# Reshaping an antibody interface with FrhD

The target is coenzyme F420 hydrogenase subunit delta (FrhD): MNETMKAEIESQDDELFDLTPSYLKKEIMVLACGNILFADDGFSVHVIEKLNKILTDKEKQKIALVDAGAGAPQQVLTLIDENSKTKKIIVVDVIDWGIKPGEIKIIEKDELPNPKYHRLDSHDWPLAPLLREVAEKYNIEVKVVGCQAKYISEPDVYIGLSEEVEKAVDKAVEIILRELRGD

The starting antibody Fv, with its heavy chain (HC) and light chain (LC) each numbered sequentially, is: VH: QVQLVQSGAEVKKPGASVKVSCKASGYTFTGYYMNWVRQAPGQGLEWMGWINPNSGGTYYDEKFQGRVTMTRDTSISTAYMELSRLRSDDTAVYYCARGYYRFWSGYMDVWGQGTTVTVSS VL: DIQMTQSPSFLSASVGDRVTITCRASQGISSYLAWYQQKPEKAPKRLIYAASSLQSGVPSRFSGSGSGTEFTLTISSLQPEDFATYYCQQYNSYPYTFGQGTKLEIK

Co-folded model of the target and the binder:
Amino acid sequence: MNETMKAEIESQDDELFDLTPSYLKKEIMVLACGNILFADDGFSVHVIEKLNKILTDKEKQKIALVDAGAGAPQQVLTLIDENSKTKKIIVVDVIDWGIKPGEIKIIEKDELPNPKYHRLDSHDWPLAPLLREVAEKYNIEVKVVGCQAKYISEPDVYIGLSEEVEKAVDKAVEIILRELRGD
Amino acid sequence: QVQLVQSGAEVKKPGASVKVSCKASGYTFTGYYMNWVRQAPGQGLEWMGWINPNSGGTYYDEKFQGRVTMTRDTSISTAYMELSRLRSDDTAVYYCARGYYRFWSGYMDVWGQGTTVTVSS
Amino acid sequence: DIQMTQSPSFLSASVGDRVTITCRASQGISSYLAWYQQKPEKAPKRLIYAASSLQSGVPSRFSGSGSGTEFTLTISSLQPEDFATYYCQQYNSYPYTFGQGTKLEIK
Repeated sequence: MNETMKAEIESQDDELFDLTPSYLKKEIMVLACGNILFADDGFSVHVIEKLNKILTDKEKQKIALVDAGAGAPQQVLTLIDENSKTKKIIVVDVIDWGIKPGEIKIIEKDELPNPKYHRLDSHDWPLAPLLREVAEKYNIEVKVVGCQAKYISEPDVYIGLSEEVEKAVDKAVEIILRELRGD
Repeated sequence: QVQLVQSGAEVKKPGASVKVSCKASGYTFTGYYMNWVRQAPGQGLEWMGWINPNSGGTYYDEKFQGRVTMTRDTSISTAYMELSRLRSDDTAVYYCARGYYRFWSGYMDVWGQGTTVTVSS
Repeated sequence: DIQMTQSPSFLSASVGDRVTITCRASQGISSYLAWYQQKPEKAPKRLIYAASSLQSGVPSRFSGSGSGTEFTLTISSLQPEDFATYYCQQYNSYPYTFGQGTKLEIK
């Protein structure tokens, strides 16, 4: 970028100095947690990939699909502040709830653990209490779409979902689409 | 096959420090929190805090803040708990216990065998 | 801190009996409750998590129920290996806290 082009950008719009991540400029975040390399831990990535193909470009103007994969989902959440446009977070993850593999459990904001007397170093906290703290502080709606895993291969690499969890991908997509489209 | 093996029993005088080790095997050490829980003779269980082995970040119960230090060495999959300025009421069995990091339920699924610390003059 | 209160603190029962242990939280904890079994000179062993979910490998005679502030552990037919001390533990809020324990002894 030459000096003339750079100066023109800087002089025309204060938004050009806005370093806010693009996903914080959208009202709805779908946050995928987990690692595709570890069997069922890849559940959320498959859900996000299907949503990416189904959502229209117009819908994607309001909806951020965020793959927290190798980056911790805590890092995504800690960037939320009072200037962020986020009004709703849908988290997609596997869970250990002791229910049947592939079964989906919906967890609402008030069902998340309450991190009373927490410290400000949010990067070290477990995801669930951090999510609740952030959502309450900024009045954000929360829905967790959790799938009971059958098998997580970590530390061994295994790409692919168990049959039960693979079937749950379409169910999770349907639930999320209803939530996103107001059905 | 997930296993936590702790260091041996310790006898200490009041005012001293003790450092208990907890070696993990059979899982990815940095993927799970390590909790420390103690139990005084004939009494119930008391949670002391956790360490995130990936970052080294810690959270301590207020009762132990300033006296407890939790650390880890990821190269040998070992967590440590050090308690300083020991008093006779610190006499207890000290347990390490693995906690889930991400799975939307926080409970301690695997426990070490315990380390007895006796504080007496 | 969330106070966890178990009842009874001590229970004497016979093999084959149905036993119920209760745990009350001083504040709502949703379903973030675990039950542990501890035998003398041994580490606690988890029986139940999420208030009602049975840990793999735990016999089906153990069951848990409750939400909010009131929780129950039930053993439907006591076996000789069930004589132990039982603890509830909340993991809704820091610090994590345990009930004072229920010692279950053979009659």

All structures and binding outcomes here are computational predictions, and none has been measured.

## Around target D124 and W125

The first step is HC W50D+Y59N+G99D. HC W50 rests against target D124, W125 and P126, HC Y59 touches W125 and hydrogen-bonds to the target Y117 backbone, and HC G99 has no stable contact. It would seem that these substitutions leave predicted affinity lower. The binder shifts, HC N59 meets target L120, and neither aspartate engages the target. Lost aromatic contact or the added charges may be responsible.

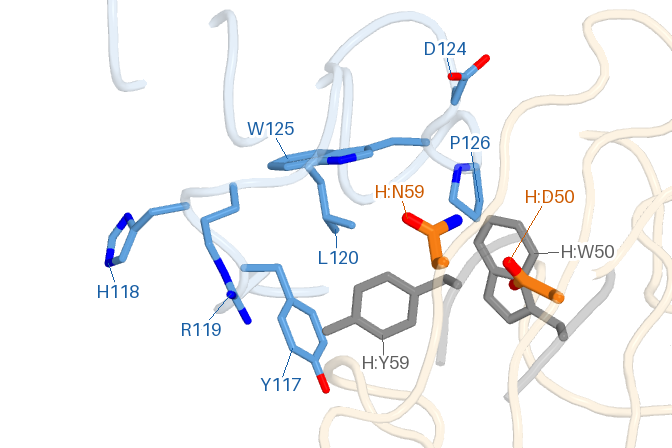
HC Y59N and W50D near target Y117, L120 and W125, with old side chains gray, new ones orange and target residues blue. These views use one predicted model apiece and draw its polar contacts as dashes; some don't hold up in repeat predictions, and the text doesn't count them.

HC N35H+Y59N, again made on the starting design, replaces the same tyrosine along with HC N35, which has no lasting target contact. This variant behaves as an improved binder in the model and becomes the running best. HC N59 lies against target W125, HC H35 finds no partner, and HC N52 gains a hydrogen bond to the target D124 backbone. The pair may help the neighbouring loop settle, though neither substitution can be credited alone.

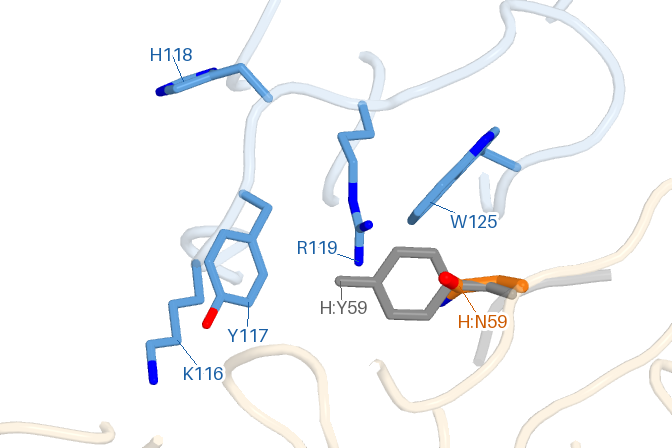
HC Y59N beside target Y117, R119 and W125.

HC T28N + LC Y94V alters a threonine that hydrogen-bonds to target E154 and a tyrosine that touches target W125. The prediction is a large regression from the running best. HC N28 preserves the E154 contacts, but LC V94 meets target Y117 instead, and HC Y33 and W50 also lose hold of W125. Disruption around that tryptophan is the likelier cause.

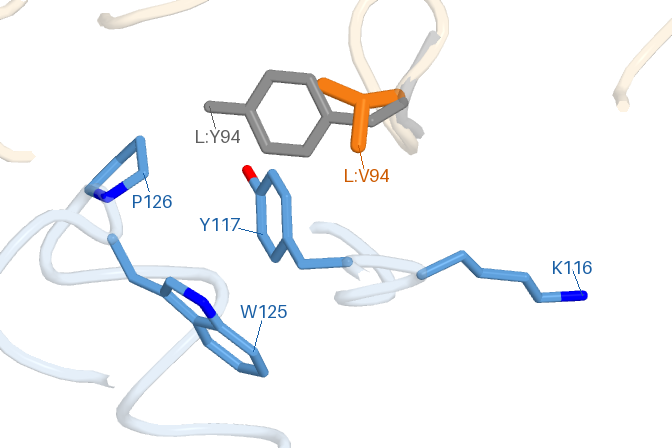
LC Y94V with target Y117, W125 and P126.

HC W50R replaces the ring lying against target D124 and W125. It would seem to leave predicted affinity far lower. No reliable bound arrangement emerges, so there are no new contacts to interpret. A long, positively charged side chain may fit this space poorly, despite the acidic D124 nearby.

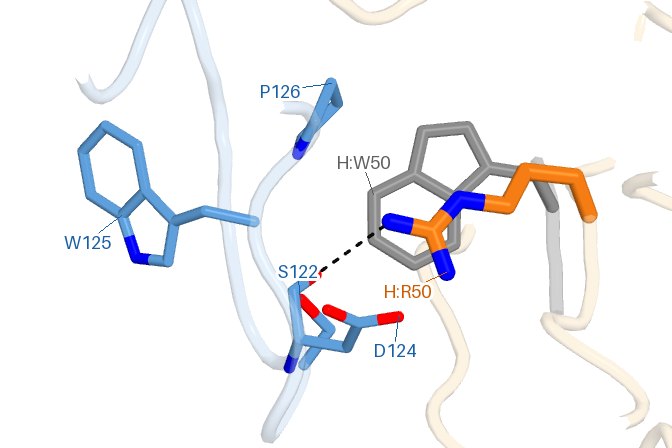
HC W50R near target D124, W125 and P126.

HC H35N+W50D+Y100S changes the same tryptophan, plus two residues without stable target contacts in the running best. The variant behaves computationally as a roughly equivalent binder and is not kept. None of the new residues engages the target. Hydrogen bonds to target D124 rearrange, with HC T58 gaining one as HC N52 and S55 lose theirs, so gains may offset losses.

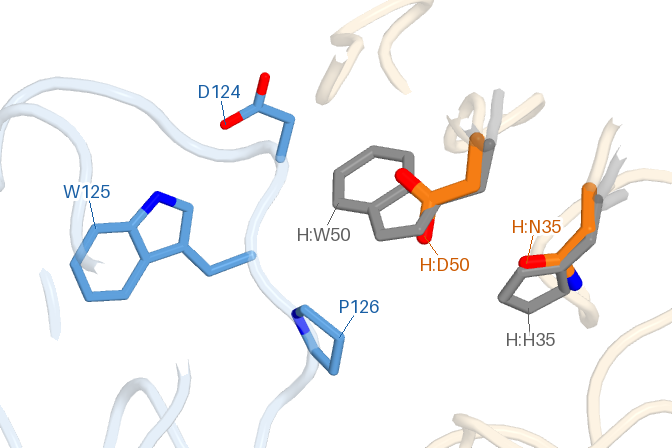
HC W50D and H35N with target D124, W125 and P126.

## The third HC loop and its surroundings

HC H35N+W50D+F103L combines two of those substitutions with one at HC F103, which leans on target I95. The predicted result is an improvement on the running best, and all three are carried forward. The binder shifts, and HC L103 contacts target D93 and L127 while forming a backbone-to-backbone hydrogen bond with A128. HC Y33 and N52 gain hydrogen bonds to target D124.

The smaller, branched leucine may let the loop seat against the target backbone. The previous step also changes HC Y100, however, so comparing the two does not isolate the leucine.

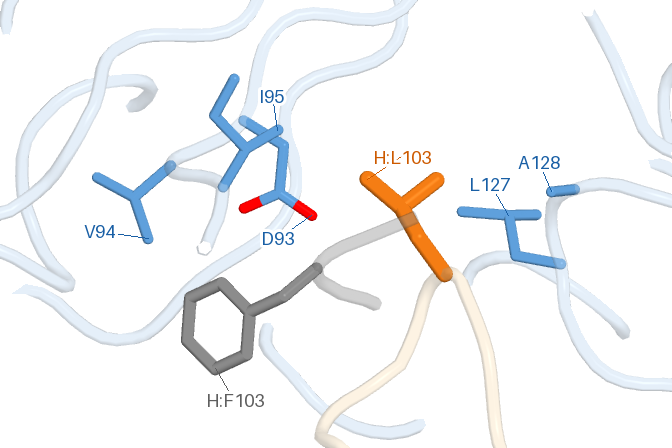
HC F103L near target D93, I95, L127 and A128, with the old binder overlaid on the new pose.

HC N54R+Y101T replaces an asparagine that hydrogen-bonds to the target G71 backbone and a tyrosine that touches and hydrogen-bonds to target D41. This probably leaves predicted affinity lower. HC R54 has no steady partner, and HC T101 only grazes target Q74 and P126. Threonine retains a hydroxyl but presumably lacks the reach to bring it to D41.

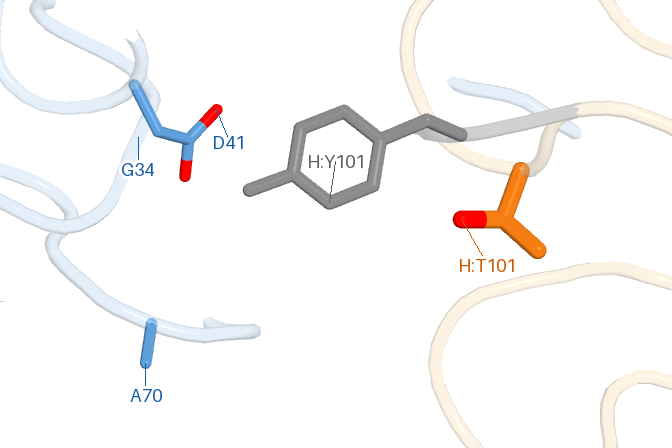
HC Y101T with target G34, D41 and A70.

HC Y101T+L103F changes that tyrosine again, together with the leucine beside target D93, L127 and A128. The variant behaves as a compromised binder in the model. HC T101 makes no stable contact, while HC F103 touches target V91, L127, A128 and V144 without the backbone bond. The added hydrophobic contact apparently fails to repay the lost polar interactions.

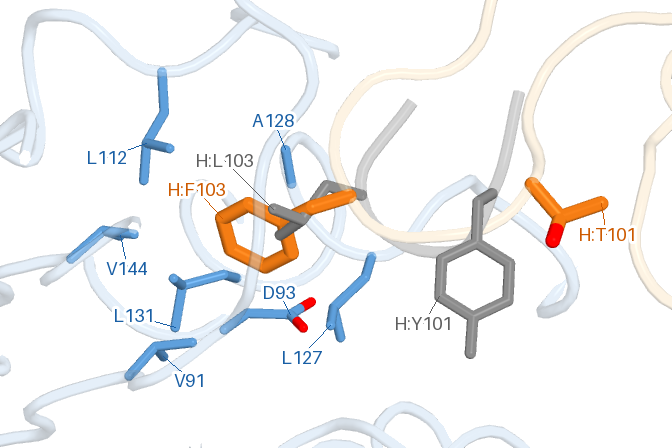
HC L103F and Y101T with target V91, L127, A128 and V144.

## From target F38 and E154 to W97

HC G31Y+N54R changes a glycine with no stable contact and the asparagine bonded to target G71. The computed outcome is an improvement, and this becomes the running best. HC Y31 hydrogen-bonds to target N35 and nestles against F38, A70 and E154, while HC R54 touches G71. Tyrosine plausibly suits this mixed patch by offering both a ring and a hydroxyl, although its effect is not separated from the arginine's.

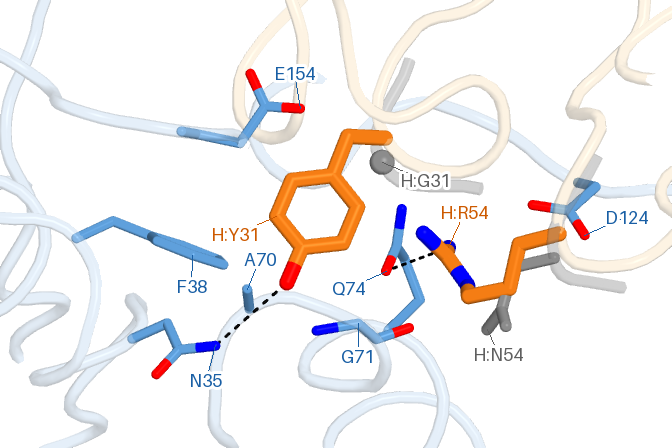
HC G31Y and N54R among target N35, F38, A70, G71 and E154.

HC Y31G+L103F+W104F removes that tyrosine, replaces the leucine bonded to target A128, and shrinks a tryptophan touching target W97, I107 and P113. It would seem that the combination leaves modelled affinity lower. HC G31 loses the tyrosine's contacts, whereas HC F103 keeps the backbone bond and HC F104 keeps the tryptophan's partners. The vacated patch at target F38 is the simplest explanation.

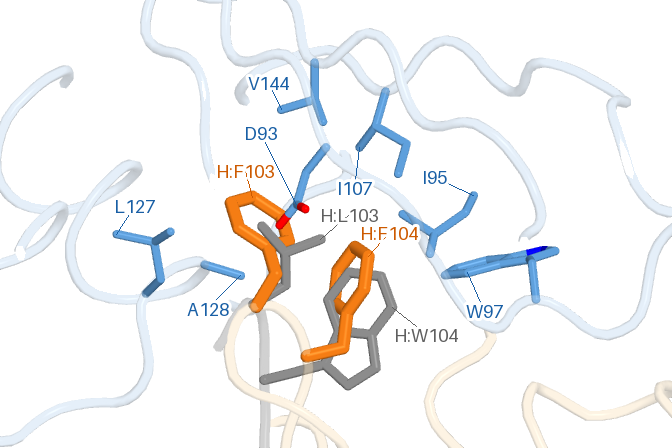
HC L103F and W104F with target W97, I107, L127 and A128.

HC T28I + LC Y91W replaces the threonine hydrogen-bonded to target E154 and a tyrosine with no lasting contact. The variant is predicted to bind about as well as the running best, which stays in place. HC I28 keeps a backbone bond to E154 and reaches target F38, and LC W91 meets target W97. Losing the threonine's side-chain bond and the bond from HC L103 to target A128 may cancel these gains.

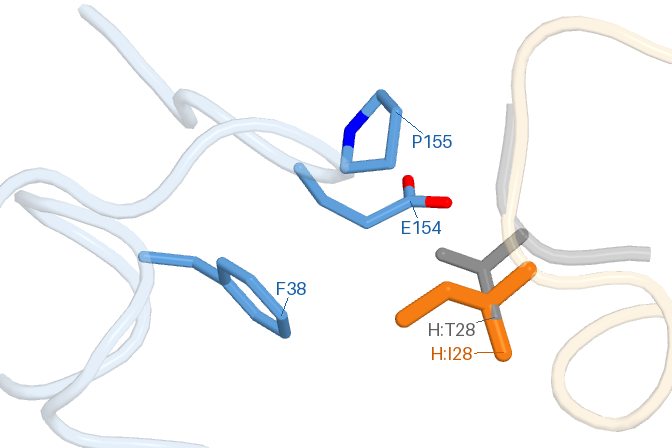
HC T28I beside target F38, E154 and P155.

HC Y31G+L103M changes the tyrosine on target F38 and the leucine on target D93, L127 and A128. The prediction is a regression from the running best. HC M103 forms backbone bonds with target L127 and A128, but HC G31 has no steady partner. Methionine seems to be accommodated, which again points to the missing tyrosine without proving it.

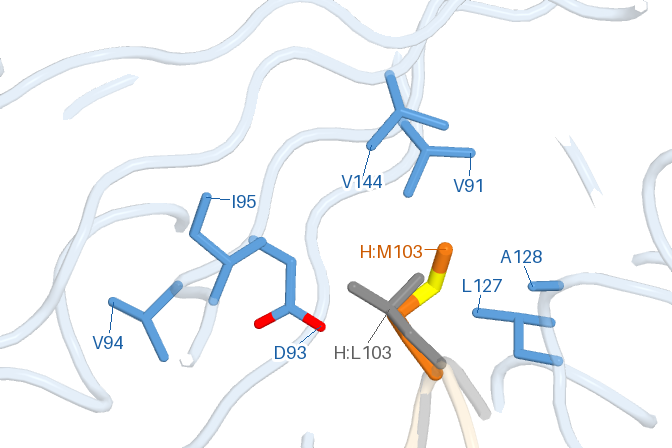
HC L103M near target D93, L127, A128 and V144.

HC T28I alone replaces the threonine that holds target E154 through both backbone and side-chain hydrogen bonds. It would seem to leave predicted affinity about where it was, and it is not kept. The isoleucine retains the backbone bond and touches target F38, E154 and P155. Trading a hydroxyl for nonpolar contact appears to be an even exchange here.

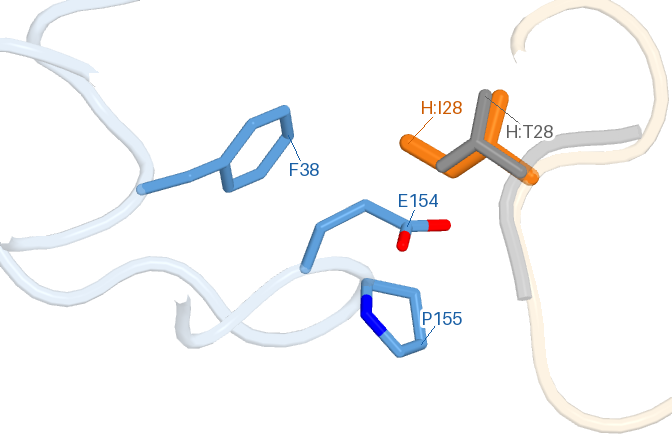
HC T28I with target F38, E154 and P155.

HC N35H + LC S31K+Y91W changes a serine touching target W97 and two residues without stable contacts. This variant behaves as a compromised binder in the model. None of the new side chains engages the target, and LC Y32 also loses contact with W97. A long, charged lysine may disturb the fit around that ring, though the other substitutions could contribute.

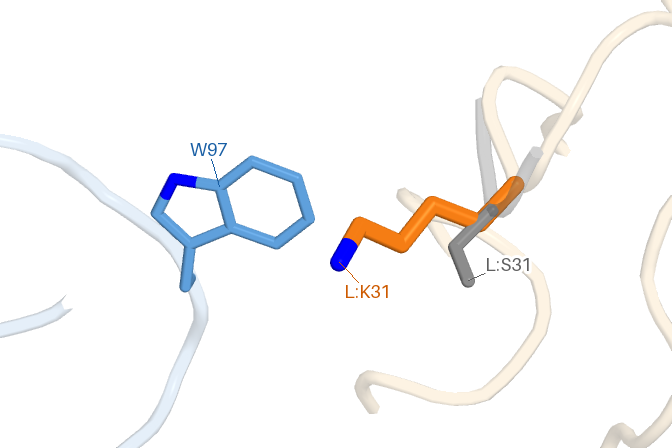
LC S31K beside target W97.

## The whole interface

The overall best carries HC G31Y+W50D+N54R+Y59N+F103L with an unchanged LC. It is predicted to bind far better than the starting design, through a confidently modelled interface.

Its sequence is: VH: QVQLVQSGAEVKKPGASVKVSCKASGYTFTYYYMNWVRQAPGQGLEWMGDINPRSGGTNYDEKFQGRVTMTRDTSISTAYMELSRLRSDDTAVYYCARGYYRLWSGYMDVWGQGTTVTVSS VL: DIQMTQSPSFLSASVGDRVTITCRASQGISSYLAWYQQKPEKAPKRLIYAASSLQSGVPSRFSGSGSGTEFTLTISSLQPEDFATYYCQQYNSYPYTFGQGTKLEIK

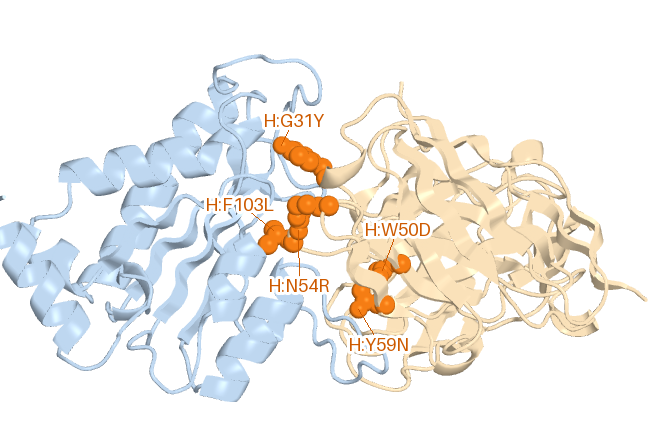
The final complex, with the target pale blue, the binder pale orange and side chains that differ from the start as orange spheres.

The predictions favor a third HC loop that combines charge with hydrophobic fit. HC R102, never varied, forms salt bridges with target D41 and D93. Leucine at HC 103 pairs its backbone with target A128, and the aromatic HC W104 joins LC S31, Y32, Y49 and A50 around target W97.

They also favor tyrosine at HC 31 for target N35 and F38, hydrogen-bonding side chains at HC 33, 52 and 55 for target D124, and tyrosine at LC 94 for target W125. HC 28 accepts threonine or isoleucine, and HC 50 tolerates aspartate in some combinations.

The clearest thing to avoid is arginine at HC 50. On evidence from combined substitutions only, the predictions also discourage shrinking the tyrosines at HC 31, HC 101 and LC 94, or introducing aspartate at HC 99 or lysine at LC 31.